# Mutations in a minibinder against an Anaerobranca CRISPR-associated protein

The target is a CRISPR-associated protein from Anaerobranca, or possibly one domain of it.

Target sequence: MKGLVILSHKLTDEQVEELQIRFNVKEILYLPDELQRIWSNIDPLGELPIEKLQKILDWIEGEKGEEIVVIAQGDFGATCYIVDYCFKKGYKALYATSKRQVKEEIVNGEVITTRVFKHVNFRLYRSWEVKN

Starting binder sequence: SELEELLEQLEEAEDADELIDFIDDFEDFLEDQGMPDLNRMSVKLPDGKPKIFESFDEIKDYLKENPSKETFERFKKAFRIRIKLLTRFYFNQ

Co-folded model of the target and the binder:
């Protein structure tokens, strides 16, 4: 199983370990630099840049000779585009869930409260059948 | 639970020999649970680069050949993460 990572950040050690034990991922591949710049800089002006996103789909297809799972999160429209492609091709697609945690520290005798996001798990994107 | 005992053994390990004893006990546990394929690990080595170990035998050999405190702590961290995730996803329902 090859894990194709389409994210704005690298995976944490915990995330890598989860992919190995739950999804049998043996190799993790990140976007090449050019494609990473596309994914991280989706223009909010105008329409979804499908022509640029096609380059990411072409990269996914270049790896299809082995069993793959795609980890995709970012711009909502671009993510939907990638996930729809995965559904049509029969590829598994995952997203990470997180939990907001409150971190309290004492700095100069004062309690400082900060909010951090902690990874919880990966979930499969699913194409849900809605009746009615 | 057995995973709690394994975690205690891991945290109490102070050198490579004790960590190797833990790895042997953990491997036996995984076999008993029908999970022999969970012996493959990616570990970030002291140089900051991840290395994929295809079996616990490779890890044990590496620990014997690279007897540094930093190497020991990296593997201890990796096994800690694995035990905690196994507990969360497979054994703490």
């Amino acid at each position: 199983m090859k894990g194709l990572v389409i994210l704005s950040h690298k995976l944490t050690d915990e995330q890598v370990e989860e992919l190995q034990i739950r999804f049998n991922v043996k190799e993790i591949l990140y976007l090449p630099d050019e494609l990473q710049r596309i994914w991280s800089n989706i223009d909010p002006l105008g329409e979804l840049p499908i022509e640029k996103l096609q380059k990411i789909l072409d990269w996914i297809e270049g790896e299809k000779g082995e069993e793959i799972v795609v980890i995709a999160q970012g711009d909502f429209g671009a993510t939907c585009y990638i996930v729809d492609y995965c559904f049509k091709k029969g590829y598994k697609a995952l997203y990470a869930t997180s939990k907001r945690q409150v971190k309290e520290e004492i700095v100069n005798g004062e309690v400082i409260t900060t909010r951090v996001f902690k990874h919880v798990n990966f979930r499969l994107y699913r194409s849900w059948e809605v009746k009615n | 639970s057995e995973l709690e005992e394994l975690l205690e053994q891991l945290e109490e390990a102070e050198d490579a020999d004790e960590l190797i004893d833990f790895i042997d006990d953990f491997e036996d546990f995984l076999e008993d649970q029908g999970m022999p394929d969970l012996n493959r690990m990616s570990v970030k080595l002291p140089d900051g680069k991840p290395k994929i170990f295809e079996s616990f035998d490779e890890i044990k050999d590496y620990l014997k050949e690279n007897p540094s405190k930093e190497t020991f702590e990296r593997f201890k961290k990796a096994f800690r993460i694995r035990i905690k995730l196994l507990t969360r996803f497979y054994f703490n329902q």

All structures and binding outcomes described here are computed predictions, with no measured affinities behind them.

## F89Q

Binder F89, in helix 4, rests against target E18, R22 and N121. Replacing it with glutamine is predicted to be damaging, and the mutation is dropped. The mutant cannot be placed reliably on the target, possibly because a flexible amide lacks the ring's broad packing surface.

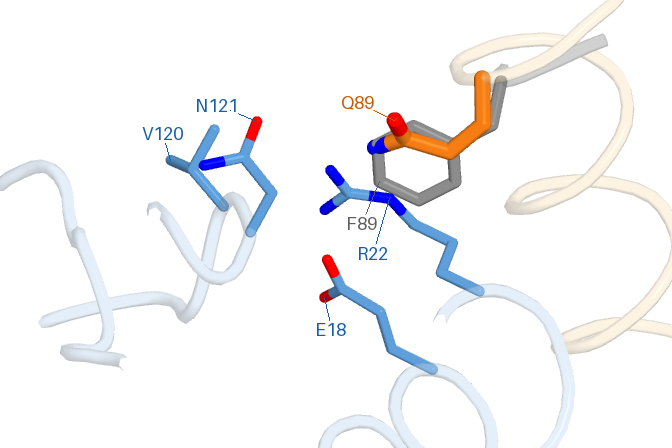
F89Q beside target E18, R22, V120 and N121, with the old side chain gray, the new one orange and target residues blue. Only one of the repeated predictions is pictured each time, with dashes for its possible hydrogen bonds; the text goes by what most predictions agree on, which may be fewer bonds.

## R82N

R82, in the same binder helix, lies along target E17 and forms a salt bridge with it. With asparagine here, predicted binding is weaker, so arginine stays. The binding mode becomes uncertain, but a short, neutral side chain would be unable to keep the salt bridge.

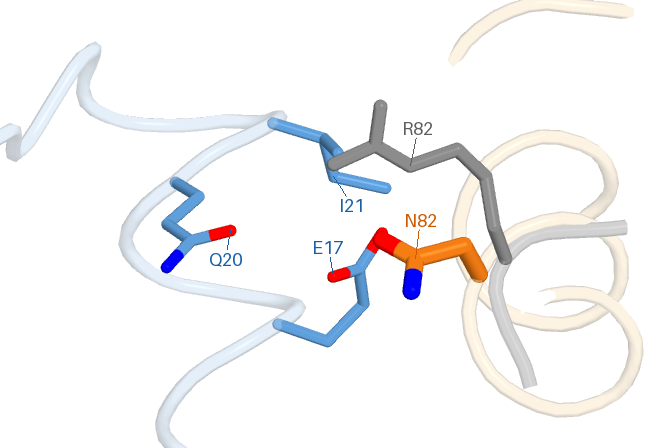
R82N overlaid on the earlier design's pose, with target E17, Q20 and I21.

## Y90F

Binder Y90, also in helix 4, contacts target R22 and hydrogen-bonds to the backbone of I21. Removing its hydroxyl is predicted to be tolerated, without a gain, and is not adopted. F90 settles against I21, which suggests that the hydrogen bond is dispensable or that nonpolar contact compensates.

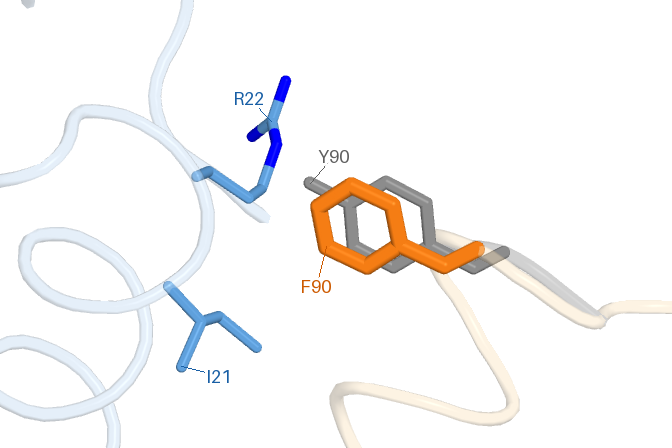
Y90F with target I21 and R22.

## L38N and I81A

The binder's loop residue L38 touches target I21, while I81 in helix 4 meets target E14 and E17. Mutating them to asparagine and alanine is predicted to destabilize the complex, and the starting design is kept. No dependable arrangement emerges. Both mutations remove hydrophobic surface, and either could be responsible.

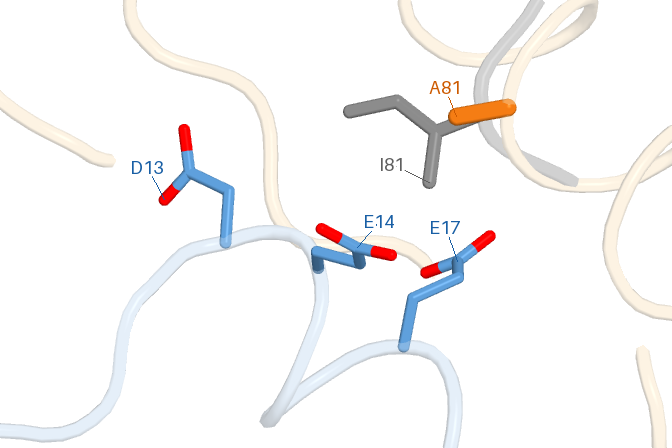
I81A with target D13, E14 and E17.

## L85Y

Binder L85, in helix 4, nestles among target E14, E17, E18 and I21. Computed binding goes down with tyrosine, which is discarded. The mutant's position is unresolved, but a large, rigid ring may fit poorly between the two helices.

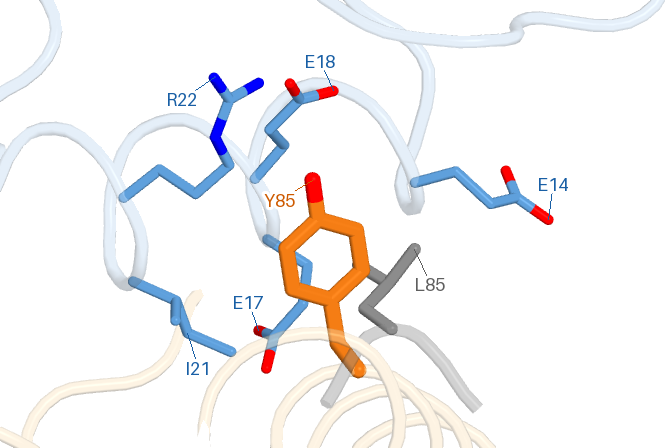
L85Y with target E14, E17, E18, I21 and R22.

## L85H

Histidine next replaces the same leucine, which faces target I21 and the neighboring glutamates. This mutant is predicted to bind more weakly than the starting design, so leucine remains. Its docking is also uncertain. A smaller, polar ring apparently cannot stand in for the branched aliphatic side chain.

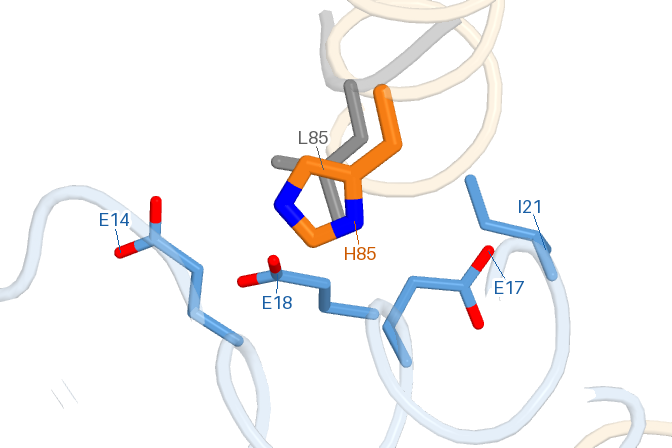
L85H with target E14, E17, E18 and I21.

## A78V

Binder A78, in helix 4, has no persistent contact with the target. Valine here is predicted to be highly advantageous, and the mutant becomes the best design so far.

V78 reaches the side chain of target E17. Elsewhere, binder S42 gains a backbone hydrogen bond to target Q20, R74 forms a salt bridge with target D13, and I81 also meets D13, while Y90 loses its hydrogen bond. The added methyl groups may fill a gap and seat the whole binder more closely.

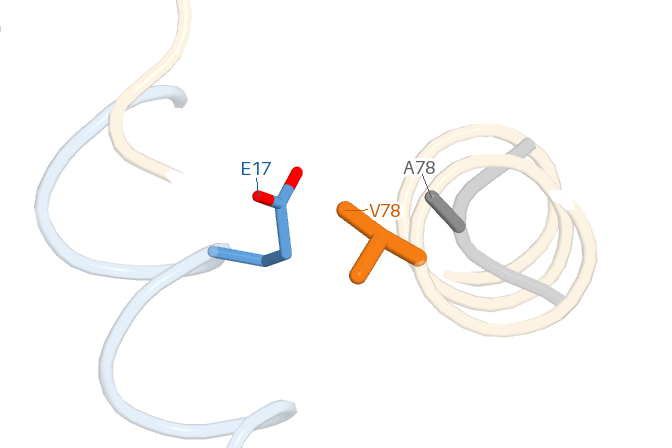
A78V with target E17.

## R74Y and R82K

In the A78V design, binder R74 in helix 4 pairs with target D13, while R82 pairs with E17 and touches I21. With tyrosine and lysine in their places, predicted binding is much weaker, and neither is kept. The complex is poorly defined. Tyrosine removes a charge and lysine lacks arginine's flat guanidinium group, but their effects cannot be separated.

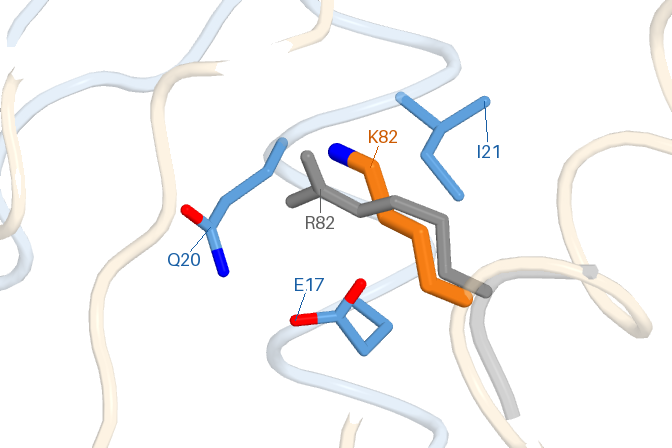
R82K overlaid on the earlier design's pose, with target E17, Q20 and I21.

## L85Y with V78 present

Tyrosine again replaces binder L85, which still contacts target E14, E17, E18 and I21. The mutation is predicted to be severely damaging relative to the best design so far and is set aside. Once more no clear binding mode appears, suggesting that V78 does not help the site accommodate a ring.

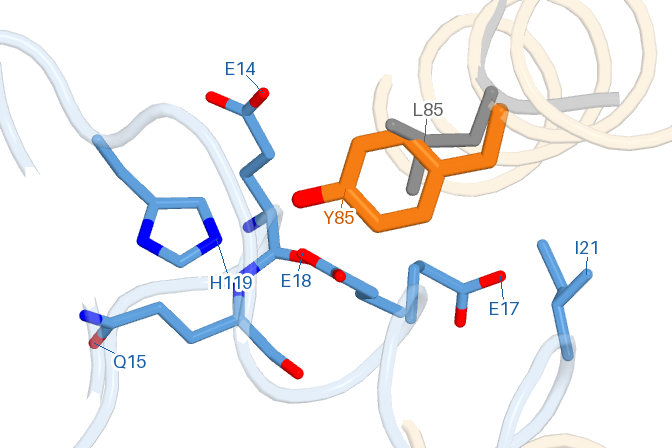
L85Y overlaid on the earlier design's pose, with target E14, Q15, E17, E18, I21 and H119.

## F89R

Arginine replaces binder F89, whose ring sits against target E18, R22 and N121. Computed binding goes down, and the mutation is not retained. R89 brings a positive charge close to target R22, while binder R88 and Y90 lose their packing against target V120 and I21, respectively. Repulsion probably compounds the loss of the ring.

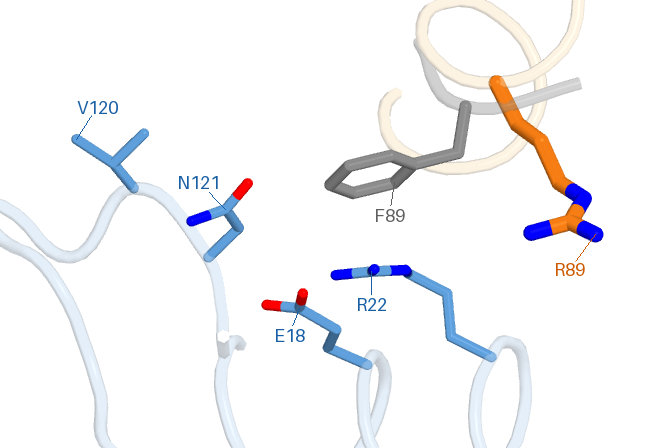
F89R with target E18, R22, V120 and N121.

## R40S and L85F

Serine replaces binder R40, a loop residue leaning on target K26, and phenylalanine replaces L85 opposite target I21 and the glutamates. The pair is predicted to destabilize the complex greatly and is abandoned. The mutant has no trustworthy placement. The result agrees with the other rings at position 85, although R40S may contribute.

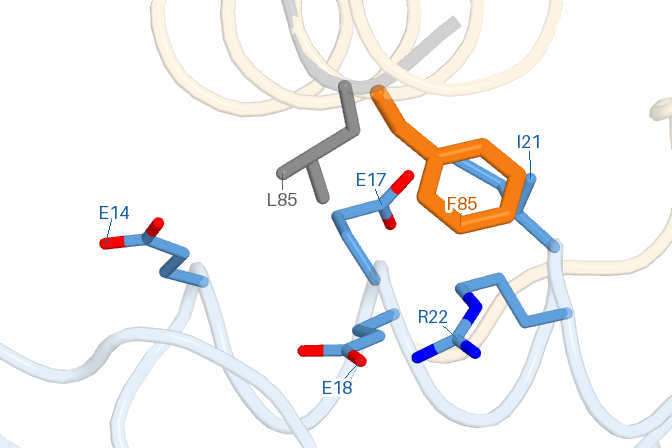
L85F overlaid on the earlier design's pose, with target E14, E17, E18, I21 and R22.

## L85N

Asparagine, similar in size to leucine but polar, takes the place of binder L85 among target E14, E17, E18 and I21. The mutant is predicted to bind much more weakly, so leucine stays.

N85 keeps only the I21 contact. Binder R82 leaves I21 and hydrogen-bonds to target Q20, and Y90 regains its backbone hydrogen bond. These additions apparently cannot make up for the lost hydrophobic packing.

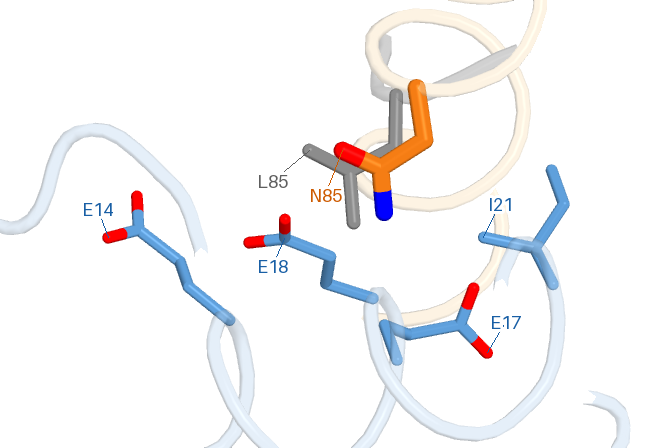
L85N with target E14, E17, E18 and I21.

## L85Q and L86M

Glutamine replaces binder L85 at the same site, and methionine replaces its helix neighbor L86, which only grazes target I21. Computed binding falls sharply, and the A78V design remains the best so far. The model gives no reliable geometry. A polar residue at 85 is a plausible cause, though L86M is not tested alone.

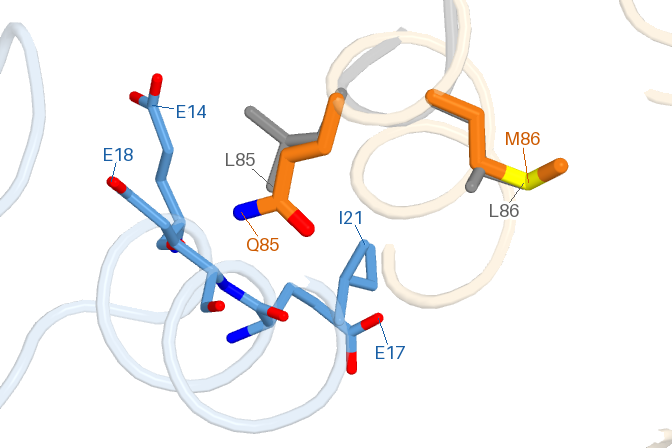
L85Q and L86M overlaid on the earlier design's pose, with target E14, E17, E18 and I21.

## I52A

Binder I52, in strand 2, lies against target E27. Shortening it to alanine leaves predicted binding about the same, and the mutation is not carried forward. A52 has no lasting target contact, while binder Y90 recovers its hydrogen bond to target I21. The E27 contact seems to matter little.

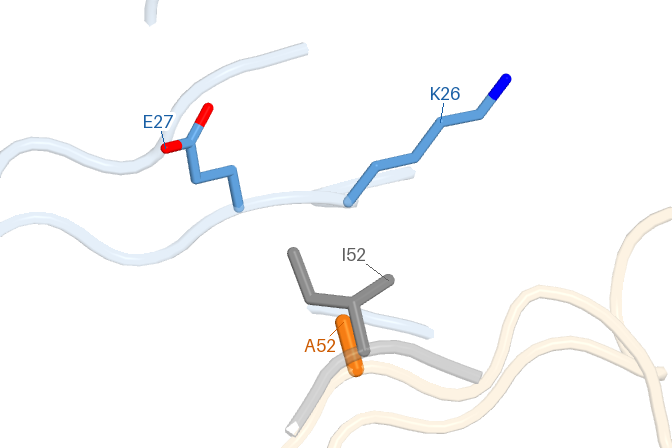
I52A with target K26 and E27.

## F89Y

This mutation adds a hydroxyl to binder F89, next to target E18, R22 and N121. It is predicted to stabilize the complex and joins V78 in the best design so far.

Y89 stays in contact with R22 alone. Binder Y90 regains its hydrogen bond to target I21, and R88 loses its packing against target V120. The contacts do not clearly explain the gain, but the comparison with glutamine and arginine suggests that an aromatic ring suits R22.

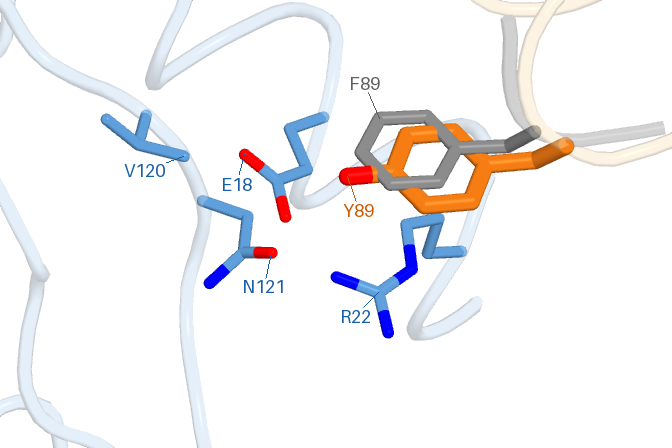
F89Y with target E18, R22, V120 and N121.

## S42I and K44N

In the binder's strand 1, S42 makes a backbone hydrogen bond to target Q20, and K44 only brushes target D13. With isoleucine and asparagine at these positions, predicted binding is much stronger, and both enter the best design so far.

I42 keeps the backbone bond and fits against target V16, Q20, K26, E27 and I28. N44 hydrogen-bonds to target D13 and the backbone of L11. Binder P50 now meets target Y30, K77 lies closer along D13 and R82 hydrogen-bonds to Q20, although R88 loses its bond to the V120 backbone. Isoleucine probably fills a partly hydrophobic hollow while asparagine secures its polar edge, but neither can be credited alone.

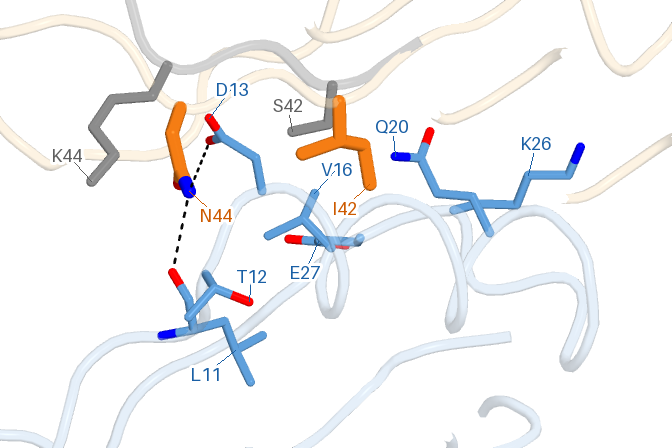
S42I and K44N with target L11, T12, D13, V16, Q20, K26 and E27.

## I81F and R82K

Phenylalanine replaces binder I81, which spans target D13, E14 and E17. Lysine replaces R82, which engages target E17, Q20 and I21. The mutant is predicted to bind more weakly and is not kept.

F81 retains the same partners, whereas K82 keeps its packing and salt bridge with E17 but loses Q20 and I21. Binder V78 shifts from E17 to D13. Charge alone may be insufficient at 82, though the bulkier F81 could also be responsible.

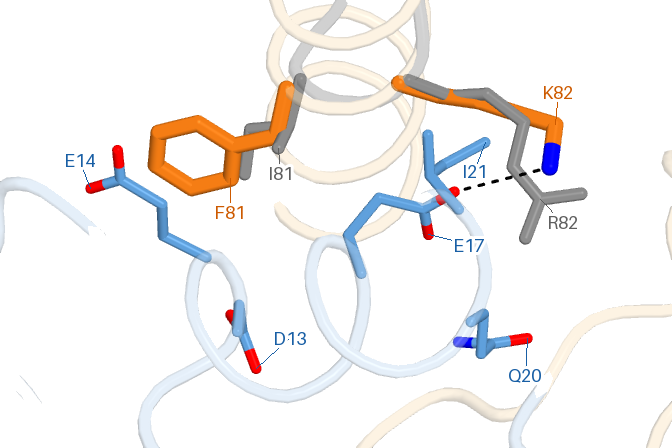
I81F and R82K with target D13, E14, E17, Q20 and I21.

## D37W and M41Y

Binder D37, in a loop, makes marginal contact with target K26, as M41 in strand 1 does with target E17 and Q20. Introducing tryptophan and tyrosine is predicted to be damaging, and the best design so far is unchanged.

W37 finds no steady partner and Y41 remains peripheral, while binder L38 and V78 lose contact with target I21 and E17, respectively. The extra bulk may disturb existing packing without adding any.

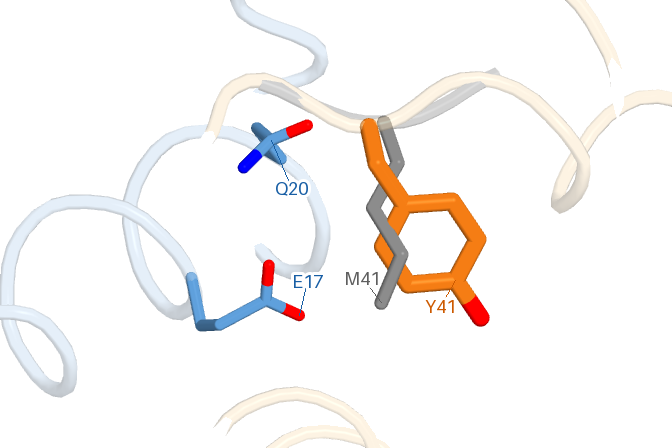
M41Y with target E17 and Q20.

## The resulting design

The best design overall carries S42I, K44N, A78V and F89Y. It is predicted to bind much more tightly than the starting design, with a confidently modelled interface.

Final binder sequence: SELEELLEQLEEAEDADELIDFIDDFEDFLEDQGMPDLNRMIVNLPDGKPKIFESFDEIKDYLKENPSKETFERFKKVFRIRIKLLTRYYFNQ

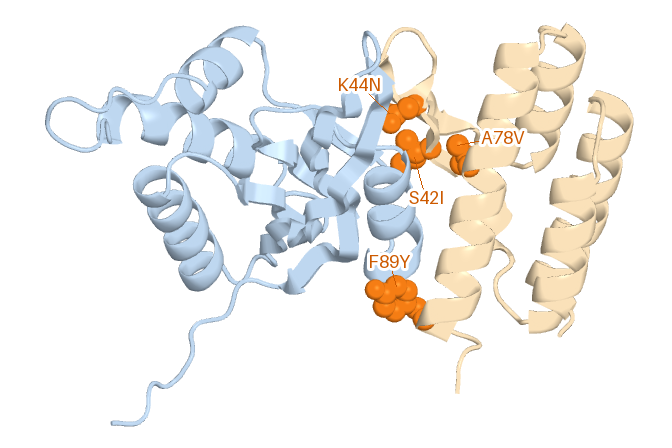
The final complex, with the target pale blue, the binder pale orange and side chains that differ from the start as orange spheres.

## What the predictions favor

The main binding surface is the target helix spanning D13 to R22, whose acidic side chains offer both charge and packing surface. Against it, the predictions favor leucine at binder position 85, valine at 78, arginine at 82 and an aromatic ring, preferably tyrosine, at 89. Binder R74 and K77 complement target D13, while I81 and L38 add nonpolar contact, though none of these is tested alone.

In strand 1, the favored pair is a branched hydrophobic residue at 42, facing target V16 and I28, and a short amide at 44, bonding to target L11 and D13. Positions 52 and 90 appear more forgiving, accepting alanine and phenylalanine, respectively.

The predictions disfavor rings or polar side chains at binder position 85, a short neutral residue at 82, glutamine or a positive charge at 89 beside target R22, and large aromatics introduced together at 37 and 41.